# Fitting an antibody to a helical face of a bacterial lysozyme

This site on a bacterial lysozyme posed a problem of mixed chemistry. Its largely helical surface set aromatic and aliphatic side chains beside glutamates and arginines, so an antibody Fv had to cover greasy patches without stranding the neighboring charges.

Target sequence: MKASNQLIVKIKEFEGLRLRAYRDSGGKPTIGYGHTLGVKMGQRITERQAEEMLEQDLWVAGRFPNTMKAIDTQGKYDAVVSFIFNLGVGNFKRSTLYRRILHHAPDRLIQAEFRRWVHSGGKVLPGLVKRREWEARRWVE

Starting Fv: VH: QVQLQQSGAELVRPGTSVKVSCKASGYTFTFDFIEWIKQRPGQGLEWIGVIVLLAGGANYNEKFRVKATLTADKSSSTAYMQLSSLTSDDSAVYFCARQLFLYWGQGTLVTVSA VL: DIVMTQAAPSVPVTPGESVSISCRSSKSLLTVFGSSFLFWFLQRPGQSPQVLIYRASRRASGVPDRFSGSGSGTAFTLRISRVEAEDVGVYYCMQAIEVHYTFGSGTRLEIK

All structures and outcomes here came from computational prediction and may not describe real binding. Residues are numbered sequentially along each chain, not by an antibody convention. Each mutant was compared with the reference, meaning the best design up to that point.

## Isoleucine in place of heavy-chain Gly57

Gly57, in CDR-H2, only grazed the target's Phe64 and Thr67. Taken on its own, isoleucine appeared to disfavor predicted binding strongly. The antibody could no longer be placed with confidence. A branched side chain may not have fitted, or the loop may have needed glycine's backbone freedom.

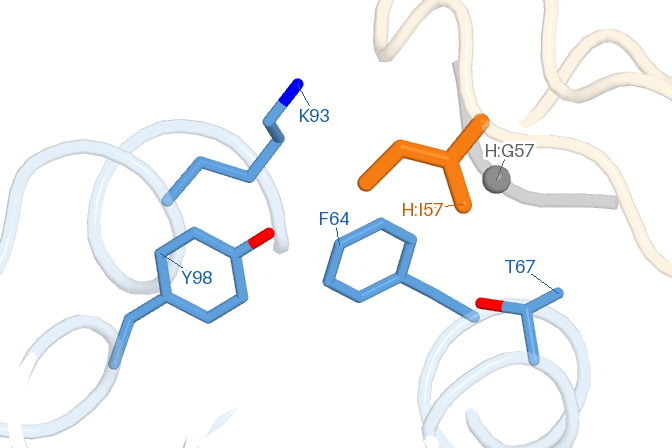
Heavy-chain Gly57 (gray) and its isoleucine replacement (orange), with target Phe64, Thr67, Lys93 and Tyr98 (blue). In every panel, a dashed line is a polar contact in that particular model; the text counts only contacts that most of the models share.

## Leucine in place of heavy-chain Phe33

This CDR-H1 ring rested against the target's Val60 and Arg63. With leucine, the modelled grip was far worse. No reliable binding geometry emerged, suggesting that hydrophobicity alone could not replace a broad, flat ring beside the arginine.

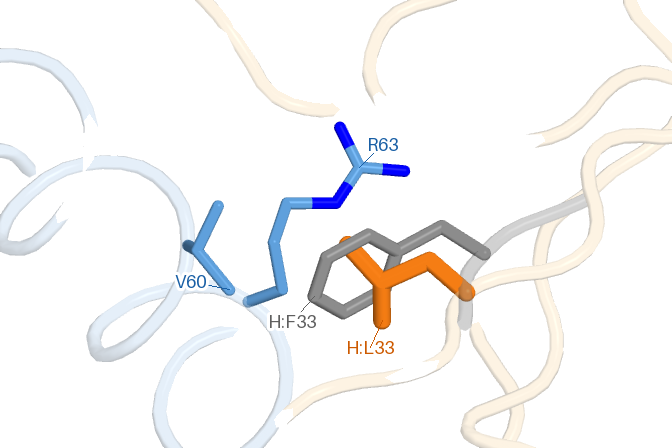
Leucine in place of heavy-chain Phe33, with target Val60 and Arg63.

## Lysine in place of light-chain Phe33

The light chain's Phe33, in CDR-L1, lay across target Ile8, Glu51, Leu54, Glu55 and Leu58. Lysine was predicted to compromise binding severely, and left the complex uncertain. Despite the nearby glutamates, this was probably a hydrophobic seat where a charge was costly to bury.

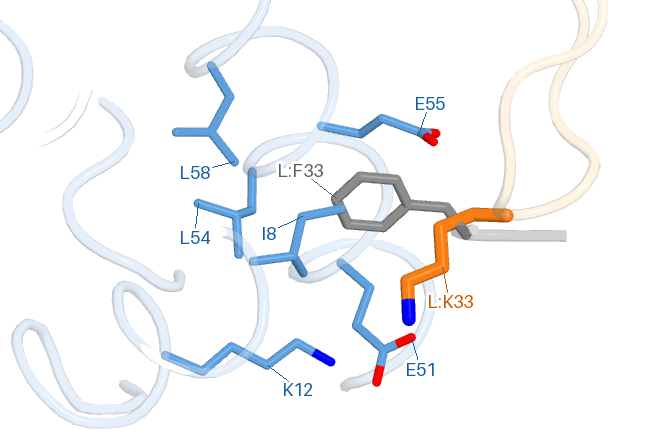
Lysine in place of light-chain Phe33, with target Ile8, Lys12, Glu51, Leu54, Glu55 and Leu58.

## Tryptophan in place of heavy-chain Leu100

Leu100, in CDR-H3, leaned on the target's Gln56 and Trp59. Once tryptophan was in the sequence, expected affinity was essentially unchanged, and the reference stood. The indole kept those partners, but heavy-chain Phe33 lost target Val60 and light-chain Ala96 lost target Trp59. Any benefit of bulk may have been spent displacing neighbors.

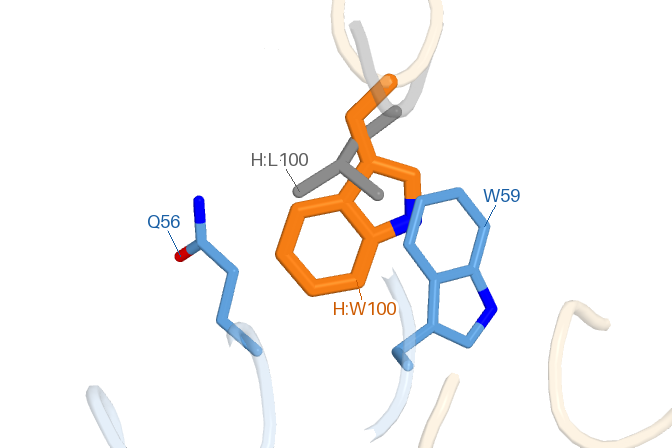
Tryptophan in place of heavy-chain Leu100, with target Gln56 and Trp59.

## Isoleucine in place of heavy-chain Leu100

The same leucine, against target Gln56 and Trp59, was next exchanged for its isomer. By itself, this change appeared neutral for computed binding and was not kept. Isoleucine held Trp59 but not Gln56, while light-chain Arg58 came near the like-charged target Arg48. The position seemed tolerant of different hydrophobic shapes.

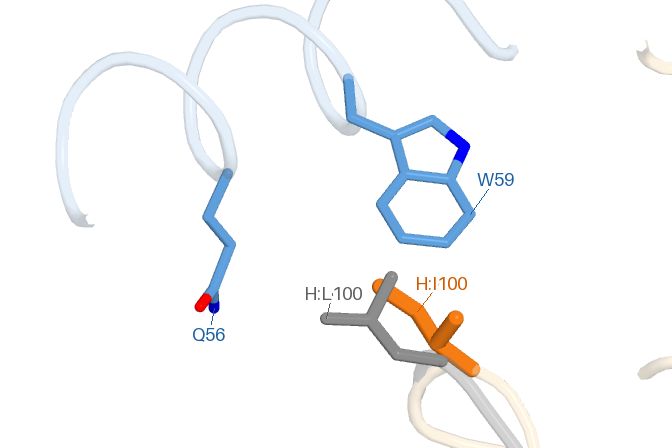
Isoleucine in place of heavy-chain Leu100, with target Gln56 and Trp59.

## Tryptophan in place of light-chain Phe37

Phe37, in CDR-L1, contacted the target's Glu55 and Trp59. With tryptophan, the antibody was predicted to grip better, and this mutant became the reference. The indole preserved the packing and hydrogen-bonded to Glu55, which phenylalanine could not do and which plausibly explained the gain. Light-chain Arg55 also gained a hydrogen bond to target Gln56, while light-chain Ala96 slipped off Trp59.

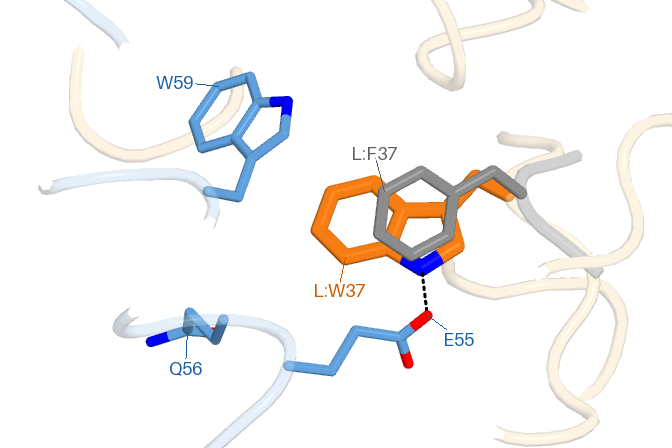
Tryptophan in place of light-chain Phe37, with target Glu55, Gln56 and Trp59.

## Tyrosine in place of light-chain Phe33

In the new reference, this phenylalanine covered target Ile8, Glu51, Leu54 and Glu55. Adding a hydroxyl was expected to damage binding badly, and no dependable placement was found. Together with the lysine mutant, this suggested a snug seat with little tolerance for polar groups, even on an aromatic ring.

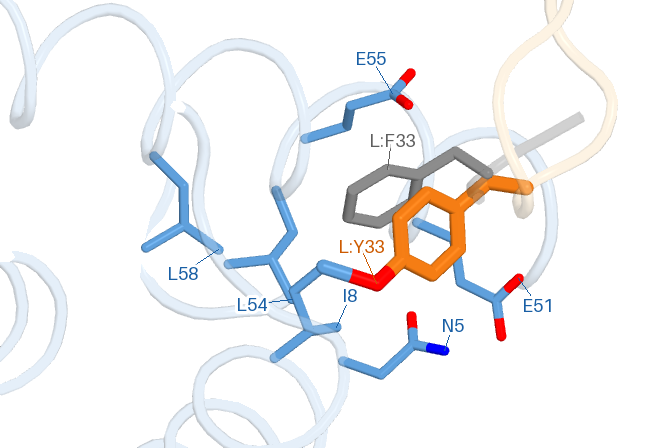
Tyrosine in place of light-chain Phe33, with target Asn5, Ile8, Glu51, Leu54, Glu55 and Leu58.

## Phenylalanine in place of heavy-chain Val52

Val52, in CDR-H2, sat against the target's Arg63 and Phe64. Once phenylalanine was there, predicted affinity was higher, and the change was carried forward. The ring retained both partners and reached target Thr67, probably filling space that valine had left open. The backbone of light-chain Ala96 gained a hydrogen bond to target Trp59, although light-chain Phe33 lost target Glu51 and light-chain Arg55 lost its bond to target Gln56.

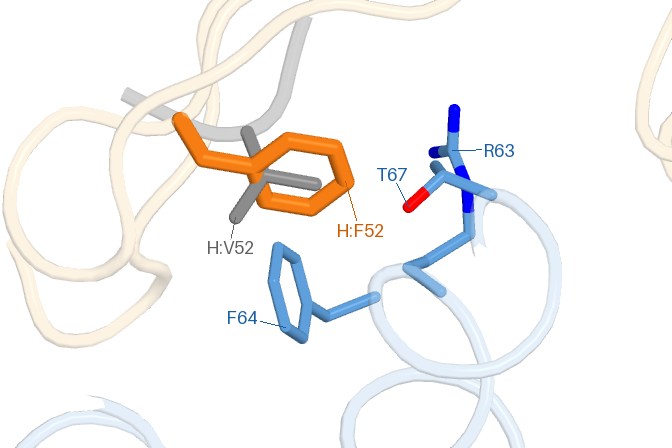
Phenylalanine in place of heavy-chain Val52, with target Arg63, Phe64 and Thr67.

## Tyrosine in place of heavy-chain Leu54

Leu54, also in CDR-H2, had no consistent partner on the target. In isolation, tyrosine appeared neutral for modelled binding and was set aside. It found no partner either, presumably lying too far away to matter. Elsewhere, light-chain Arg58 approached target Arg48.

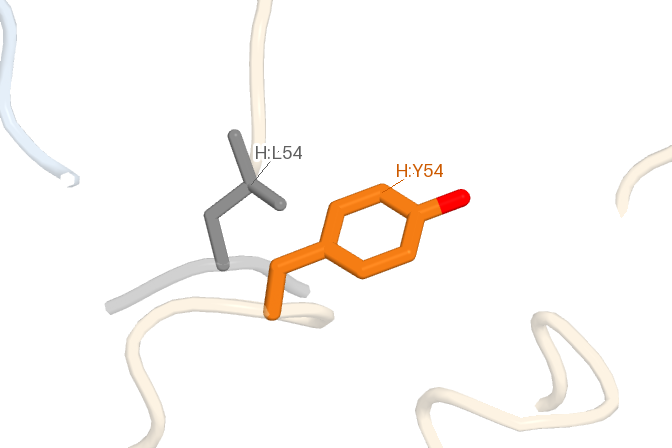
Tyrosine in place of heavy-chain Leu54, with no target residue near enough to draw.

## Valine in place of heavy-chain Phe33

This ring now lay against the target's Trp59 and Arg63. With valine, the computed grip was much worse. The short side chain scarcely reached Arg63, and heavy-chain Thr30 and Phe31 both came away from target Leu37. As with leucine, a smaller aliphatic group seemed unable to do the ring's job, which may have included steadying CDR-H1.

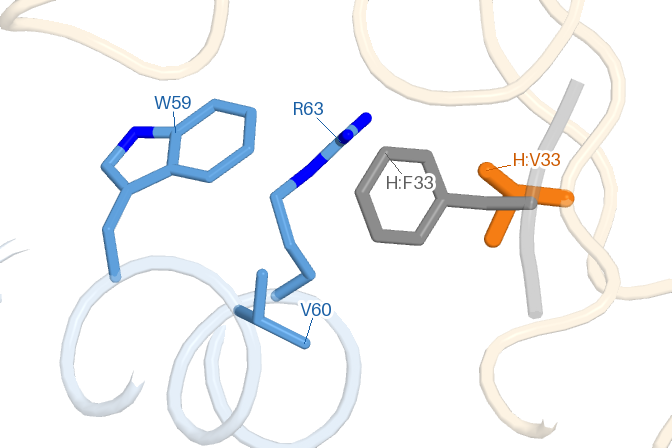
Valine in place of heavy-chain Phe33, with target Trp59, Val60 and Arg63.

## Phenylalanine in place of light-chain Tyr101

Tyr101, in CDR-L3, pressed against target Trp59 and Arg63 and hydrogen-bonded to the latter. Removing its hydroxyl was predicted to improve binding, and this mutant became the reference. The ring kept both partners without the hydrogen bond, while light-chain Arg55 regained its bond to target Gln56. Perhaps the hydroxyl had never repaid the cost of taking it out of water.

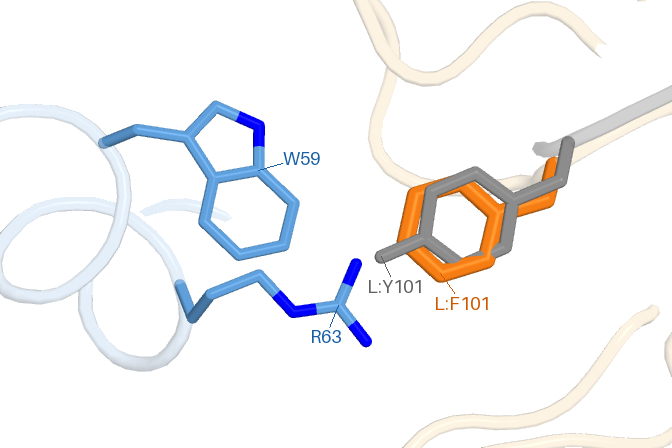
Phenylalanine in place of light-chain Tyr101, with target Trp59 and Arg63.

## Isoleucine in place of heavy-chain Leu100, in a new setting

Leu100 still touched target Gln56 and Trp59, but the reference now carried three aromatic changes. Once isoleucine joined them, expected affinity was higher, and it was kept. This time it held both Gln56 and Trp59, just as leucine had, so the contacts did not explain the gain. Its earlier neutrality suggested that the preferred shape depended on the surrounding residues.

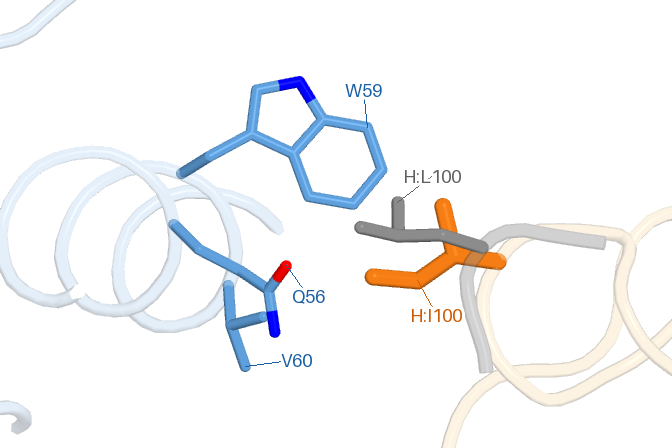
Isoleucine in place of heavy-chain Leu100, with target Gln56, Trp59 and Val60.

## Alanine in place of light-chain Arg55

Arg55, in CDR-L2, formed a salt bridge with target Glu55 and a hydrogen bond to the backbone of target Glu52. Taken alone, alanine appeared to disfavor predicted binding. It made no lasting contact. Light-chain Arg58 picked up a salt bridge to Glu55 and packed against Glu52, and heavy-chain Ala55 met target Lys93, but these adjustments apparently could not replace a well-placed positive charge.

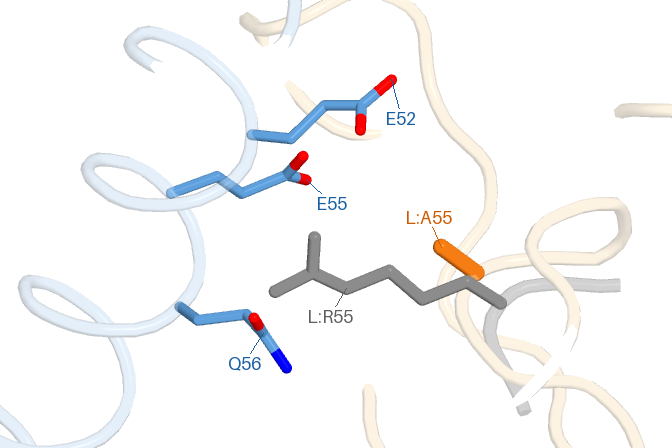
Alanine in place of light-chain Arg55, with target Glu52, Glu55 and Gln56.

## Proline in place of light-chain Ser35

Ser35, in CDR-L1, hydrogen-bonded to the target's Glu55. With proline, the modelled grip was worse. Proline lost that bond and lay against target Glu52 instead. Light-chain Val32 gained contact with target Ile8 and a backbone bond to Glu55, but light-chain Phe33 left target Leu54 and Leu58 for Lys12, and heavy-chain Ile100 lost target Gln56. The likely cost was both a missing donor and a displaced loop.

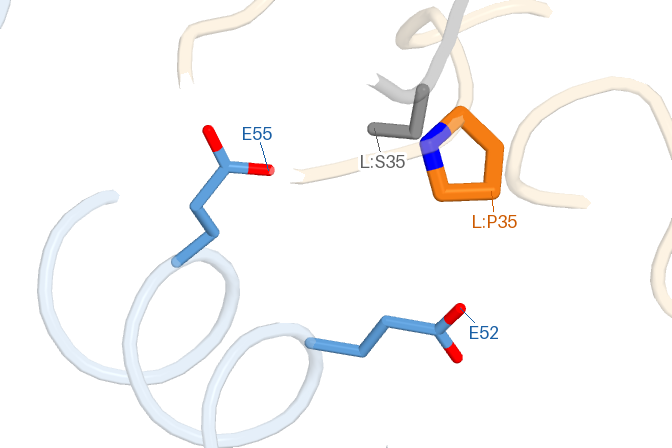
Proline in place of light-chain Ser35, with target Glu52 and Glu55.

## Aspartate in place of light-chain Glu98

Glu98, in CDR-L3, had no stable contact with the target. Shortening it was expected to leave binding largely untouched, and the reference stayed. Aspartate likewise engaged nothing, which probably explained the indifference. Heavy-chain Val50 gained target Arg63, while heavy-chain Asn59 lost target Thr67.

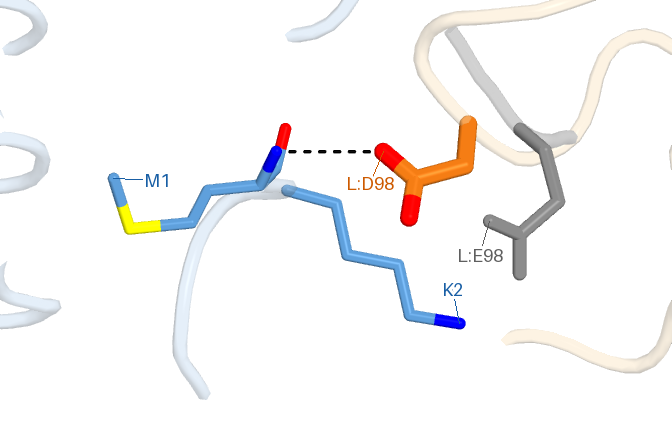
Aspartate in place of light-chain Glu98, with target Met1 and Lys2.

## Threonine in place of light-chain Ile97

Ile97, also in CDR-L3, only brushed the target's Lys2. Once threonine was in the sequence, computed affinity was about the same, and the change was not adopted. Threonine touched Lys2 just as lightly, so polarity seemed to matter little at this rim.

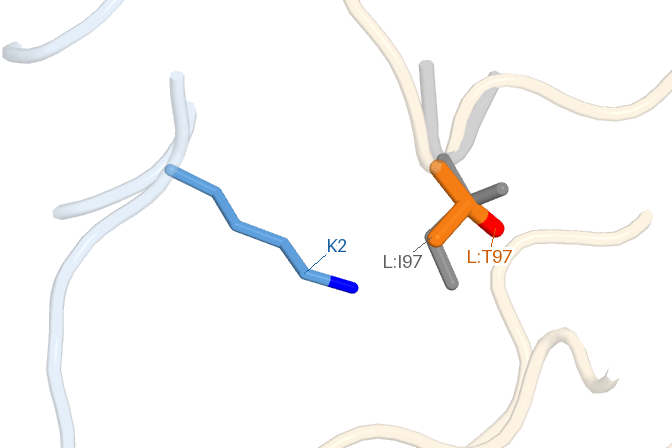
Threonine in place of light-chain Ile97, with target Lys2.

## What this target wanted from a binder

The best design combined light-chain Trp37 and Phe101 with heavy-chain Phe52 and Ile100. It was predicted to bind far better than the starting Fv, through a confidently modelled interface.

Final Fv: VH: QVQLQQSGAELVRPGTSVKVSCKASGYTFTFDFIEWIKQRPGQGLEWIGVIFLLAGGANYNEKFRVKATLTADKSSSTAYMQLSSLTSDDSAVYFCARQIFLYWGQGTLVTVSA VL: DIVMTQAAPSVPVTPGESVSISCRSSKSLLTVFGSSWLFWFLQRPGQSPQVLIYRASRRASGVPDRFSGSGSGTAFTLRISRVEAEDVGVYYCMQAIEVHFTFGSGTRLEIK

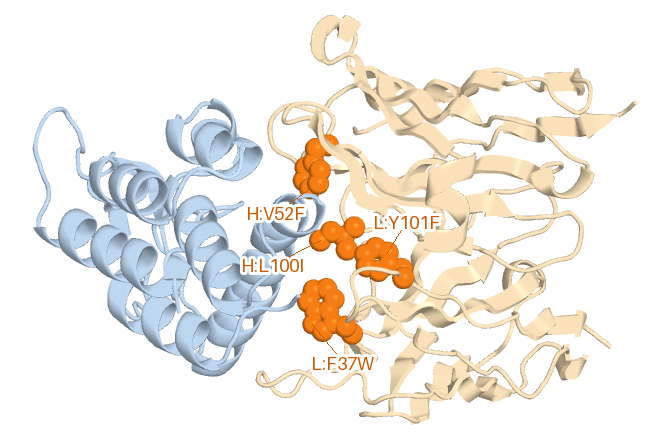
The final complex, with the target pale blue, the antibody pale orange and the changed side chains as orange spheres.

Around the target's Trp59, Arg63 and Phe64, the predictions favored phenylalanines at heavy-chain 33 and 52 and light-chain 101. Heavy-chain 100 accepted several hydrophobic shapes, with isoleucine preferred only in the later setting. Heavy-chain Glu35 paired with target Arg63 in both the starting and final designs, though it was never varied. The patch formed by target Ile8, Leu54 and Leu58 favored a plain phenylalanine at light-chain 33.

The target's Glu55 and Glu52 were best met by donors and positive charge. Light-chain Trp37, Ser35 and Arg55 converged on Glu55, supported by the untested light-chain Thr31, while light-chain Arg58 paired with Glu52.

The predictions argued against polar groups at light-chain 33, smaller aliphatic residues at heavy-chain 33, isoleucine at heavy-chain Gly57, proline at light-chain 35 and loss of light-chain Arg55. Changes at heavy-chain 54 and light-chain 97 and 98 made little difference. The modelled gains all came from refining side chains that already lay against the target.